# Antibody recognition of ribosomal protein uL23

The surface this antibody covers on bacterial large ribosomal subunit protein uL23 consists mostly of β-strands, with adjoining loop and helix residues. It mixes aliphatic and aromatic side chains with polar and charged ones.

Target sequence: MESRKIILKPVVTEASMADMDDKRYTFDVDTRATKTQVKKAIEEIFDVKVVKVNILNVRGKLKRMGRYAGYTKKRRKAIVTLSSDSKEIKLFEE

The binder is an Fv with a heavy chain (HC) and a light chain (LC).

Starting sequences: VH: QVELVQSGAEVKKPGESLKISCKGSGYDFTEYLIGWVRQAPGKGLEWMGEIEPYDGKAEYSPSFQGQVTISADKSISTAYLQWSSLKASDTAMYYCARYNLDYNTADYWGQGTLVTVSS VL: DIALTQPASVSGSPGQSITISCTGTSSDIGGYNFVSWYQQHPGKAPKLMIYEVSNRPSGVSNRFSGSKSGNTASLTISGLQAEDEADYYCSSLGKTIPLTVFGGGTKLTVL

Structure prediction before any mutation:
């Protein structure tokens, strides 16, 4: 699976921003992404060295769409820890 | 071989606190939600709530909101169900279950923890 | 949130087919394909038998099948055996809070 199809977007919250000081970065990822796929994709996209990936799944939400109701897809997040000698990932403009 | 192993049976008095555990093995513990299910004697199954083990974020069924605390310690692959003050009506079998979000199912269950609260 | 209605009991003889119903509303069973069925023997944890209305997990006998029509889901057990005697629960996701909700359960007796 191509790297840009694996890594969907960064997750930027107060908690995830605090984690960046420890070289930990959170991303929404493809719902079937593996730890290995995430590691490779992040290293390719950002030219960094990844030492750890944690995966978590978050429940989708119920949505009504006219007569139909359905749950949004589950969301899959990856928390990527970089090696101490890796450069940082820049998530903001500039 | 996914396995969920729960702590042993408990006999308690009203007003006492209790924390029961559910340890997962054979899979990546933080990748799946863990839910808790109550079954009162002779009654059906009730979904109490669930936890996302990495972040420790719990969601509760309305009937159980404020009645129990669901927590997890991901470093030891363990989820917990906790009461600050037990009532006789808390007498029940309690199951933990791994929730598979791909299929919206509780696909693996612990063996159950019988909690008896006698007045 | 939602009430999934099951008969309190059903019975059948060995070799027969039986069907257990689970009735909800157009806002749950009628509107989604998130019906699951669980088997529970006395003193044991529930076991997943059917998910997404009609799919069997690995290791579940093809004697167990699921379907739905309108607001009613059905679990059918063919070739009934004594070991099938258990309680059966349907489940779905809730319509206001996306948490699991169970039906009241059906006791299957094999005569």
């Amino acid at each position: 699976m191509e790297s840009r199809k694996i890594i969907l977007k960064p997750v930027v919250t107060e908690a995830s921003m605090a984690d960046m000081d420890d070289k930990r970065y959170t991303f929404d990822v493809d719902t079937r992404a593996t730890k290995t796929q995430v590691k490779k994709a992040i290293e390719e996209i950002f030219d960094v060295k990844v030492v750890k990936v944690n995966i978590l799944n978050v429940r989708g939400k119920l949505k009504r769409m006219g007569r139909y109701a359905g749950y949004t897809k589950k969301r899959r997040k990856a928390i990527v820890t970089l090696s101490s000698d890796s450069k940082e990932i820049k998530l903001f403009e500039e | 071989q996914v396995e969920l192993v729960q702590s042993g049976a408990e006999v308690k008095k009203p007003g006492e606190s209790l924390k029961i555990s559910c340890k997962g093995s054979g899979y990546d513990f933080t990748e799946y939600l863990i839910g808790w299910v109550r079954q009162a004697p002779g009654k059906g199954l009730e979904w109490m709530g669930e936890i996302e083990p990495y972040d420790g974020k719990a969601e509760y069924s309305p009937s159980f909101q404020g009645q129990v605390t669901i927590s997890a310690d991901k470093s030891i692959s363990t989820a917990y169900l906790q009461w600050s003050s037990l009532k006789a009506s808390d007498t029940a079998m309690y199951y933990c279950a791994r929730y598979n979000l791909d299929y919206n199912t509780a696909d693996y269950w612990g063996q159950g923890t019988l909690v008896t609260v006698s007045s | 949130d939602i009430a999934l209605t099951q008969p309190a009991s059903v019975s059948g003889s060995p070799g027969q087919s039986i069907t257990i119903s689970c009735t909800g509303t157009s806002s749950d069973i009628g509107g989604y394909n998130f019906v699951s069925w669980y088997q529970q023997h006395p003193g044991k944890a529930p076991k997943l038998m059917i998910y997404e209305v009609s799919n069997r997990p690995s290791g579940v006998s093809n004697r167990f099948s699921g379907s739905k029509s309108g607001n009613t889901a059905s679990l059918t057990i063919s070739g009934l055996q004594a070991e099938d005697e258990a309680d059966y629960y349907c489940s779905s996701l809730g319509k206001t809070i996306p948490l699991t909700v169970f039906g009241g359960g059906t006791k299957l007796t094999v005569l």

Numbering runs sequentially along each chain, and residues without an HC or LC label belong to the target. All structures and binding outcomes are computed, and none has been tested by experiment. Each candidate is built on the running best, initially the starting design.

## 1. LC L93M + LC P98I

Benchmarked against the running best, LC L93M + LC P98I ranks far lower for predicted binding. Both original CDR-L3 residues rest against Tyr71, and the backbone of LC Pro98 hydrogen-bonds to Arg59. The candidate cannot be placed reliably on the target. A change in loop shape could be responsible, but neither mutation is tested alone.

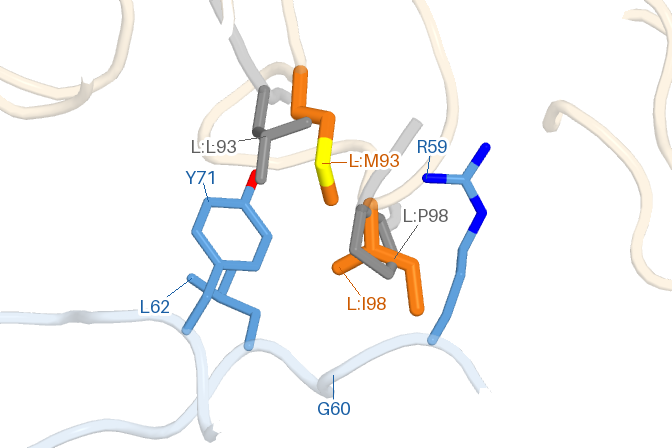
LC L93M and LC P98I are shown near Arg59, Leu62 and Tyr71, with old side chains gray, new ones orange and target residues blue. Each close-up shows one of several predicted models, with close polar atoms joined by dashes; only those that persist from model to model count as bonds in the text.

## 2. HC L101S + LC P98I

The prediction for HC L101S + LC P98I is a large setback. HC Leu101, in CDR-H3, lies against Asn57, Val58, Arg59 and Lys74, a patch that serine is probably too small to cover. No dependable binding geometry emerges. Because LC P98I also appears in the previous candidate, the loss cannot be assigned to serine alone.

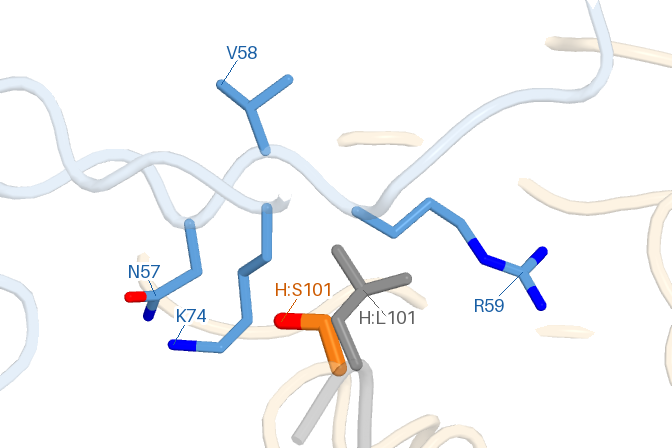
HC L101S is shown with Asn57, Val58, Arg59 and Lys74.

## 3. HC Y54S

Per the model, HC Y54S probably impairs recognition severely. In CDR-H2, HC Tyr54 spans Asn54, Leu56 and Ile79, and with serine there the antibody's placement becomes uncertain. This single mutation suggests that a broad side chain covering this partly hydrophobic patch is an important anchor.

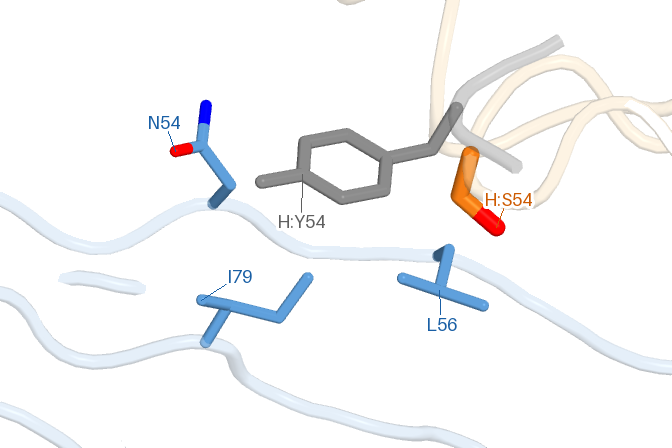
HC Y54S, overlaid on the earlier pose, is shown with Asn54, Leu56 and Ile79.

## 4. HC L33Y + HC D55Y

The computed effect of HC L33Y + HC D55Y on binding is strongly positive. In CDR-H1, HC Leu33 touches only Arg59, whereas HC Tyr33 also reaches Val58 and hydrogen-bonds to the Arg59 backbone. In CDR-H2, HC Asp55 merely grazes Leu56, whereas HC Tyr55 lies against Leu56 and Ile79 and hydrogen-bonds to Asp19.

Each tyrosine offers a ring for packing and a hydroxyl for a polar partner, so either could contribute. Although LC Tyr32 loses contact with Gly70, this candidate becomes the running best.

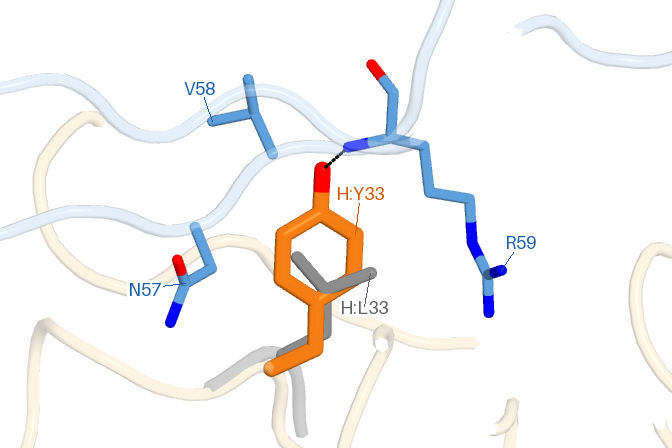
HC L33Y is shown with Asn57, Val58 and Arg59.

## 5. HC T30V

Swapping in HC T30V is expected to leave the antibody a weaker binder. HC Thr30, in CDR-H1, only brushes Asn54, Ile55 and Leu56. Valine, with a methyl in place of the hydroxyl, settles against Asn54.

Next door, HC Glu31 gives up its Arg76 salt bridge and backbone hydrogen bond to Asn57, pairing with Lys35 and touching Asn54 instead. HC Tyr54 trades its Asn54 contact for a hydrogen bond to Asp19. The rearrangement apparently costs more than it returns.

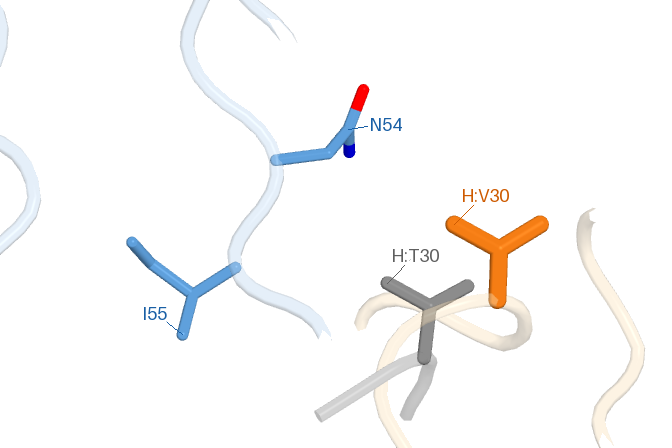
HC T30V is shown beside Asn54 and Ile55.

## 6. HC T30P + LC Y32S

Against the running best, HC T30P + LC Y32S ranks lower for modelled binding. Proline keeps only a glancing contact with Leu56, and HC Glu31 again switches from Arg76 to Lys35. In CDR-L1, serine loses the hydrogen bond that LC Tyr32 now makes to the Tyr71 backbone. The recurring switch hints that Arg76 is the preferable partner, though the mutations' effects are not separated.

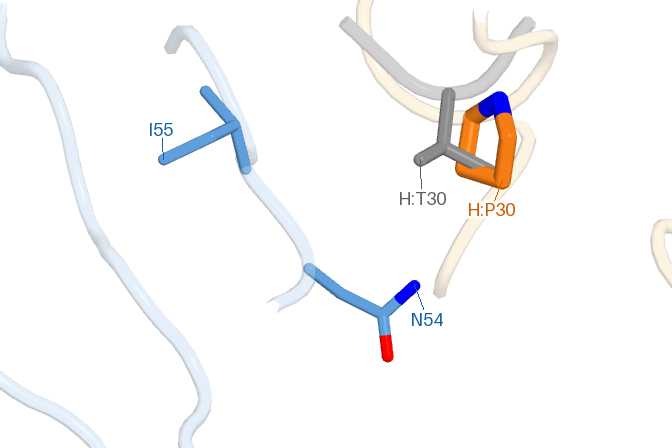
HC T30P is shown beside Asn54 and Ile55.

## 7. LC Y32A

The prediction for LC Y32A is an improvement. Alanine gives up the hydrogen bond to the Tyr71 backbone and makes no lasting target contact, so the contacts do not explain the gain. The tyrosine is evidently dispensable, which casts suspicion on proline in the previous candidate. LC Y32A joins the running best.

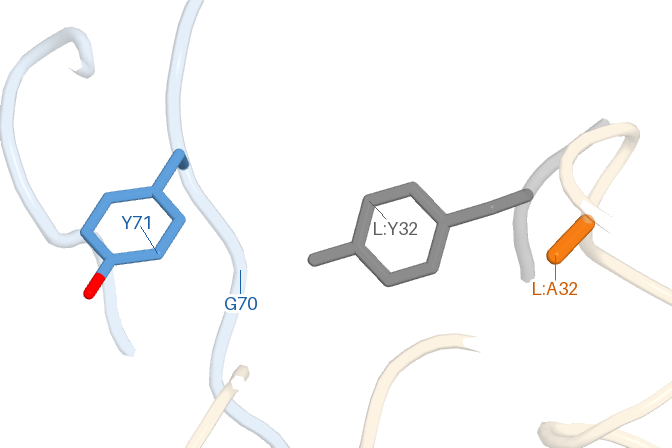
LC Y32A is shown with Gly70 and Tyr71.

## 8. HC D102Q

Per the model, HC D102Q probably impairs recognition. HC Asp102, in CDR-H3, forms a salt bridge with Lys74. Glutamine still touches the lysine but carries no charge, suggesting that contact alone does not replace electrostatic pairing here.

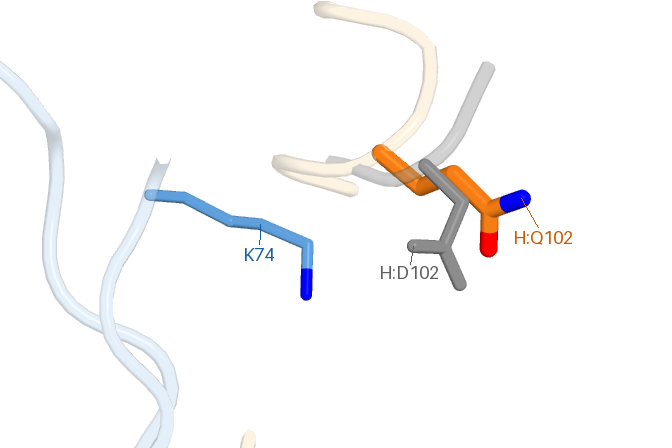
HC D102Q is shown beside Lys74.

## 9. HC D102M + LC S27F

The computed effect of HC D102M + LC S27F on binding is strongly negative. Methionine exchanges the Lys74 salt bridge for a backbone hydrogen bond to that residue and contact with Thr31. In CDR-L1, where LC Ser27 has no stable partner, phenylalanine reaches Leu62, Ala69 and Tyr71.

Meanwhile, HC Tyr33 loses its Val58 contact and its bond to the Arg59 backbone, and HC Thr30 loses a hydrogen bond that it makes to the Ile55 backbone in the running best. The added nonpolar contact seems a poor trade for these interactions.

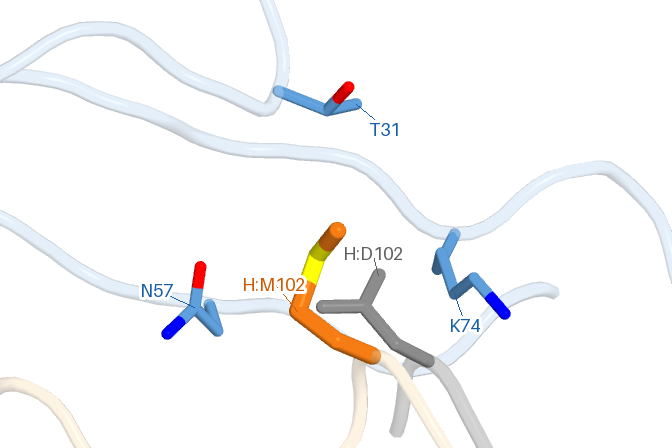
HC D102M is shown with Thr31, Asn57 and Lys74.

## 10. HC T30L + LC S27Y

Swapping in HC T30L + LC S27Y is predicted to weaken binding. Leucine lacks threonine's hydroxyl, loses the bond to the Ile55 backbone and only skims that strand. LC Tyr27 reaches Arg64, LC Ser26 gains a hydrogen bond to the Arg67 backbone, and LC Phe34 meets Gly70. Again, extra light-chain contact brings no net benefit, although the accompanying mutation may mask one.

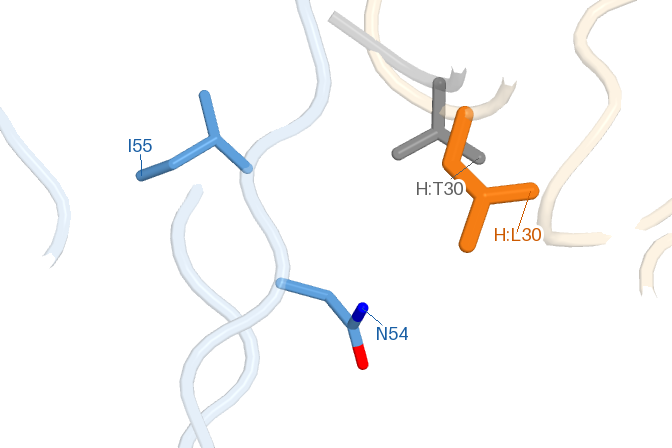
HC T30L is shown beside Asn54 and Ile55.

## 11. HC Y33R

Benchmarked against the running best, HC Y33R ranks lower for predicted binding. The tyrosine's packing against Val58 and Arg59 and its bond to the Arg59 backbone give way to faint contacts with Asn57 and Arg59. HC Thr30 also loses its bond to Ile55. Arginine probably suffers both from lacking the ring and from bringing positive charge near Arg59.

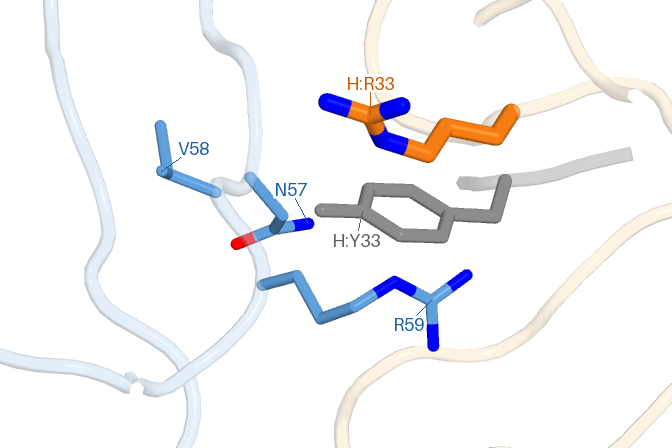
HC Y33R is shown with Asn57, Val58 and Arg59.

## 12. HC T30F

The prediction for HC T30F is a roughly neutral change. Phenylalanine drops the hydrogen bond to the Ile55 backbone and leans against Asn54. Its broad ring may repay the loss, whereas valine's contact with Asn54 comes with rearranged neighbors. The running best keeps threonine.

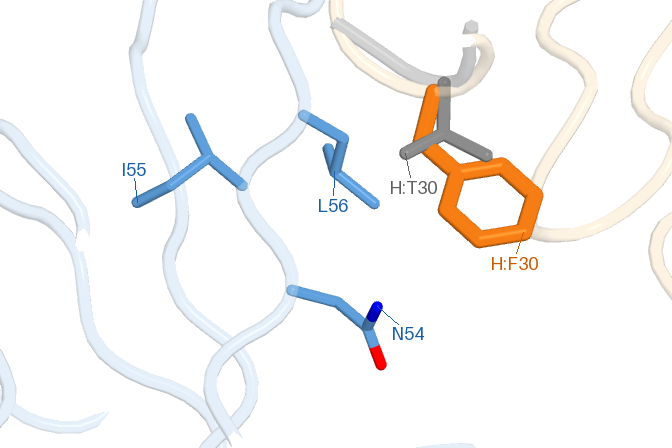
HC T30F is shown with Asn54, Ile55 and Leu56.

## 13. HC Y54I + HC L101Q

Per the model, HC Y54I + HC L101Q probably impairs recognition greatly. Isoleucine removes the ring over Asn54, Leu56 and Ile79, while glutamine puts a polar amide where leucine meets Asn57, Val58, Arg59 and Lys74. The modelled complex is too uncertain to reveal new contacts. Either mutation could be responsible, and the result echoes those with serine at these positions.

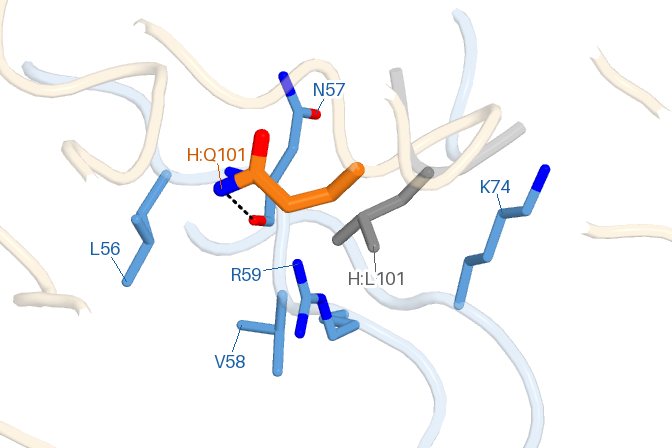
HC L101Q is shown with Leu56, Asn57, Val58, Arg59 and Lys74.

## 14. HC T105S + LC F34D

The computed effect of HC T105S + LC F34D on binding is positive. Neither threonine nor serine at this CDR-H3 position engages the target consistently. LC Phe34, in CDR-L1, no longer holds its initial contact with Tyr71, and aspartate only grazes that residue. HC Tyr33 loses contact with Val58, and HC Tyr55 with Ile79. These changes leave the gain unexplained, but both mutations enter the running best.

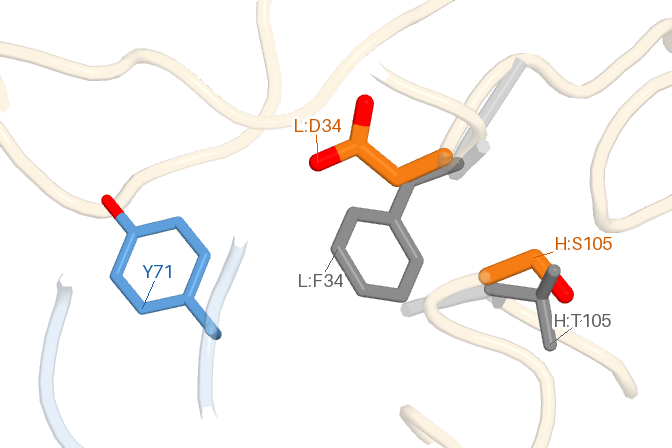
LC F34D and HC T105S are shown with Tyr71, with the old binder overlaid on the new pose.

## 15. HC Y99V

Swapping in HC Y99V is expected to leave the antibody about as good a binder. HC Tyr99, in CDR-H3, lies against Arg59, which the shorter valine hardly reaches. However, HC Asn104 gains a hydrogen bond to Arg59 and HC Tyr33 regains Val58, so neighbors may compensate. The running best keeps tyrosine.

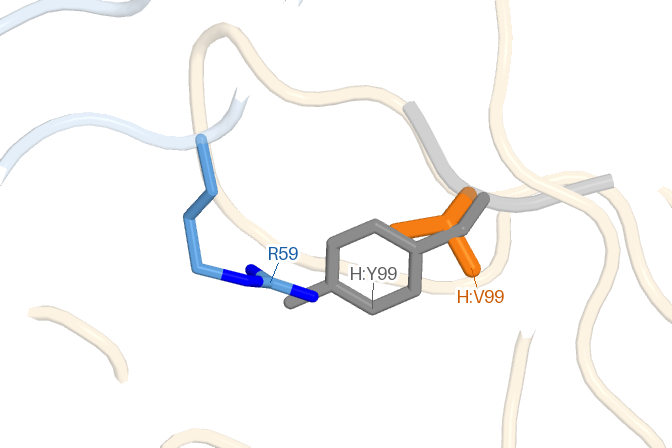
HC Y99V is shown beside Arg59.

## 16. HC D28Q + LC G94W

Against the running best, HC D28Q + LC G94W ranks lower for predicted binding. In CDR-H1, the salt bridge from HC Asp28 to Lys35 becomes a hydrogen bond from neutral glutamine. In CDR-L3, tryptophan keeps glycine's backbone bond to Tyr71 but adds no contact of its own. Elsewhere, HC Tyr33 picks up Val58 and LC Pro98 packs against Arg59. The lost charge pair is a plausible cause, though tryptophan's bulk may also matter.

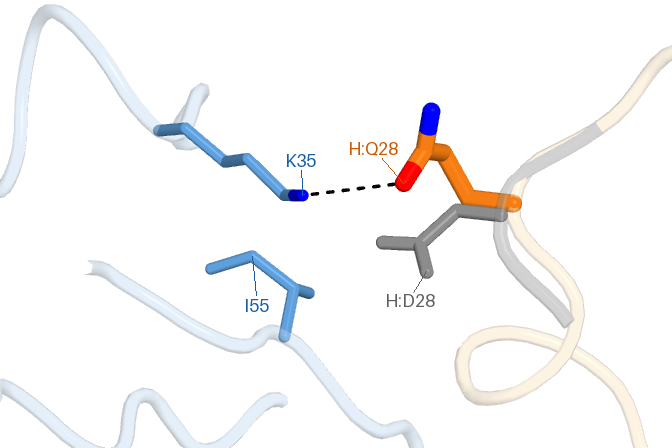
HC D28Q is shown with Lys35 and Ile55.

## The final design and the target's preferences

Candidate 14 is the best overall, with predicted binding far better than the start. It carries HC L33Y + HC D55Y + HC T105S + LC Y32A + LC F34D.

Final sequences: VH: QVELVQSGAEVKKPGESLKISCKGSGYDFTEYYIGWVRQAPGKGLEWMGEIEPYYGKAEYSPSFQGQVTISADKSISTAYLQWSSLKASDTAMYYCARYNLDYNSADYWGQGTLVTVSS VL: DIALTQPASVSGSPGQSITISCTGTSSDIGGANDVSWYQQHPGKAPKLMIYEVSNRPSGVSNRFSGSKSGNTASLTISGLQAEDEADYYCSSLGKTIPLTVFGGGTKLTVL

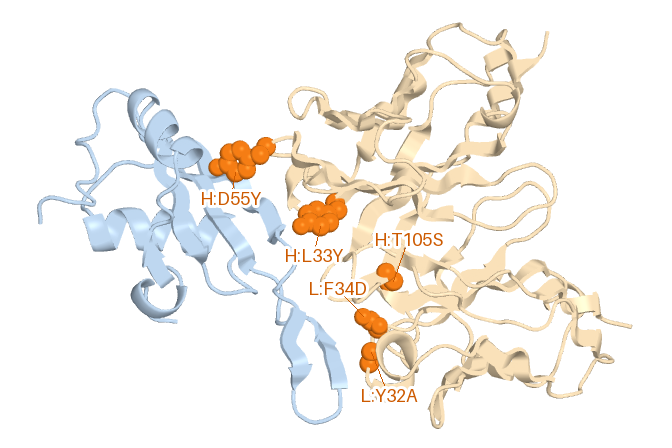
The final complex is shown with the target pale blue, the binder pale orange and side chains that differ from the start as orange spheres.

The predictions favor aromatic and hydrophobic cover from Asn54 to Arg59. Tyrosine has direct support at HC 54, over Leu56 and Ile79, and at HC 33, where it bonds to the Arg59 backbone. HC Tyr55 and HC Leu101 fit the same pattern, although their evidence comes from paired mutations.

Around this core, the models favor acidic partners for basic target residues. The clearest case is HC Asp102 with Lys74, followed by HC Asp28 with Lys35. HC Glu31 pairs with Arg76 and HC Glu50 with Arg59, but neither is varied.

The light chain holds Tyr71 through LC Leu93, LC Lys95, LC Pro98 and the backbone of LC Gly94, while LC Gly31 bonds backbone to backbone with Ala69. Aromatic rings appear unnecessary at LC 32 and LC 34. HC 99 tolerates valine, and HC 30 accepts threonine or phenylalanine.

The predictions argue against shrinking HC Tyr54, neutralizing HC Asp102, or placing arginine at HC 33 or valine at HC 30. Less directly, they disfavor polar residues at HC 101, proline or leucine at HC 30, and isoleucine at LC 98. Added contact at the rim is not expected to make up for disrupting these heavy-chain interactions.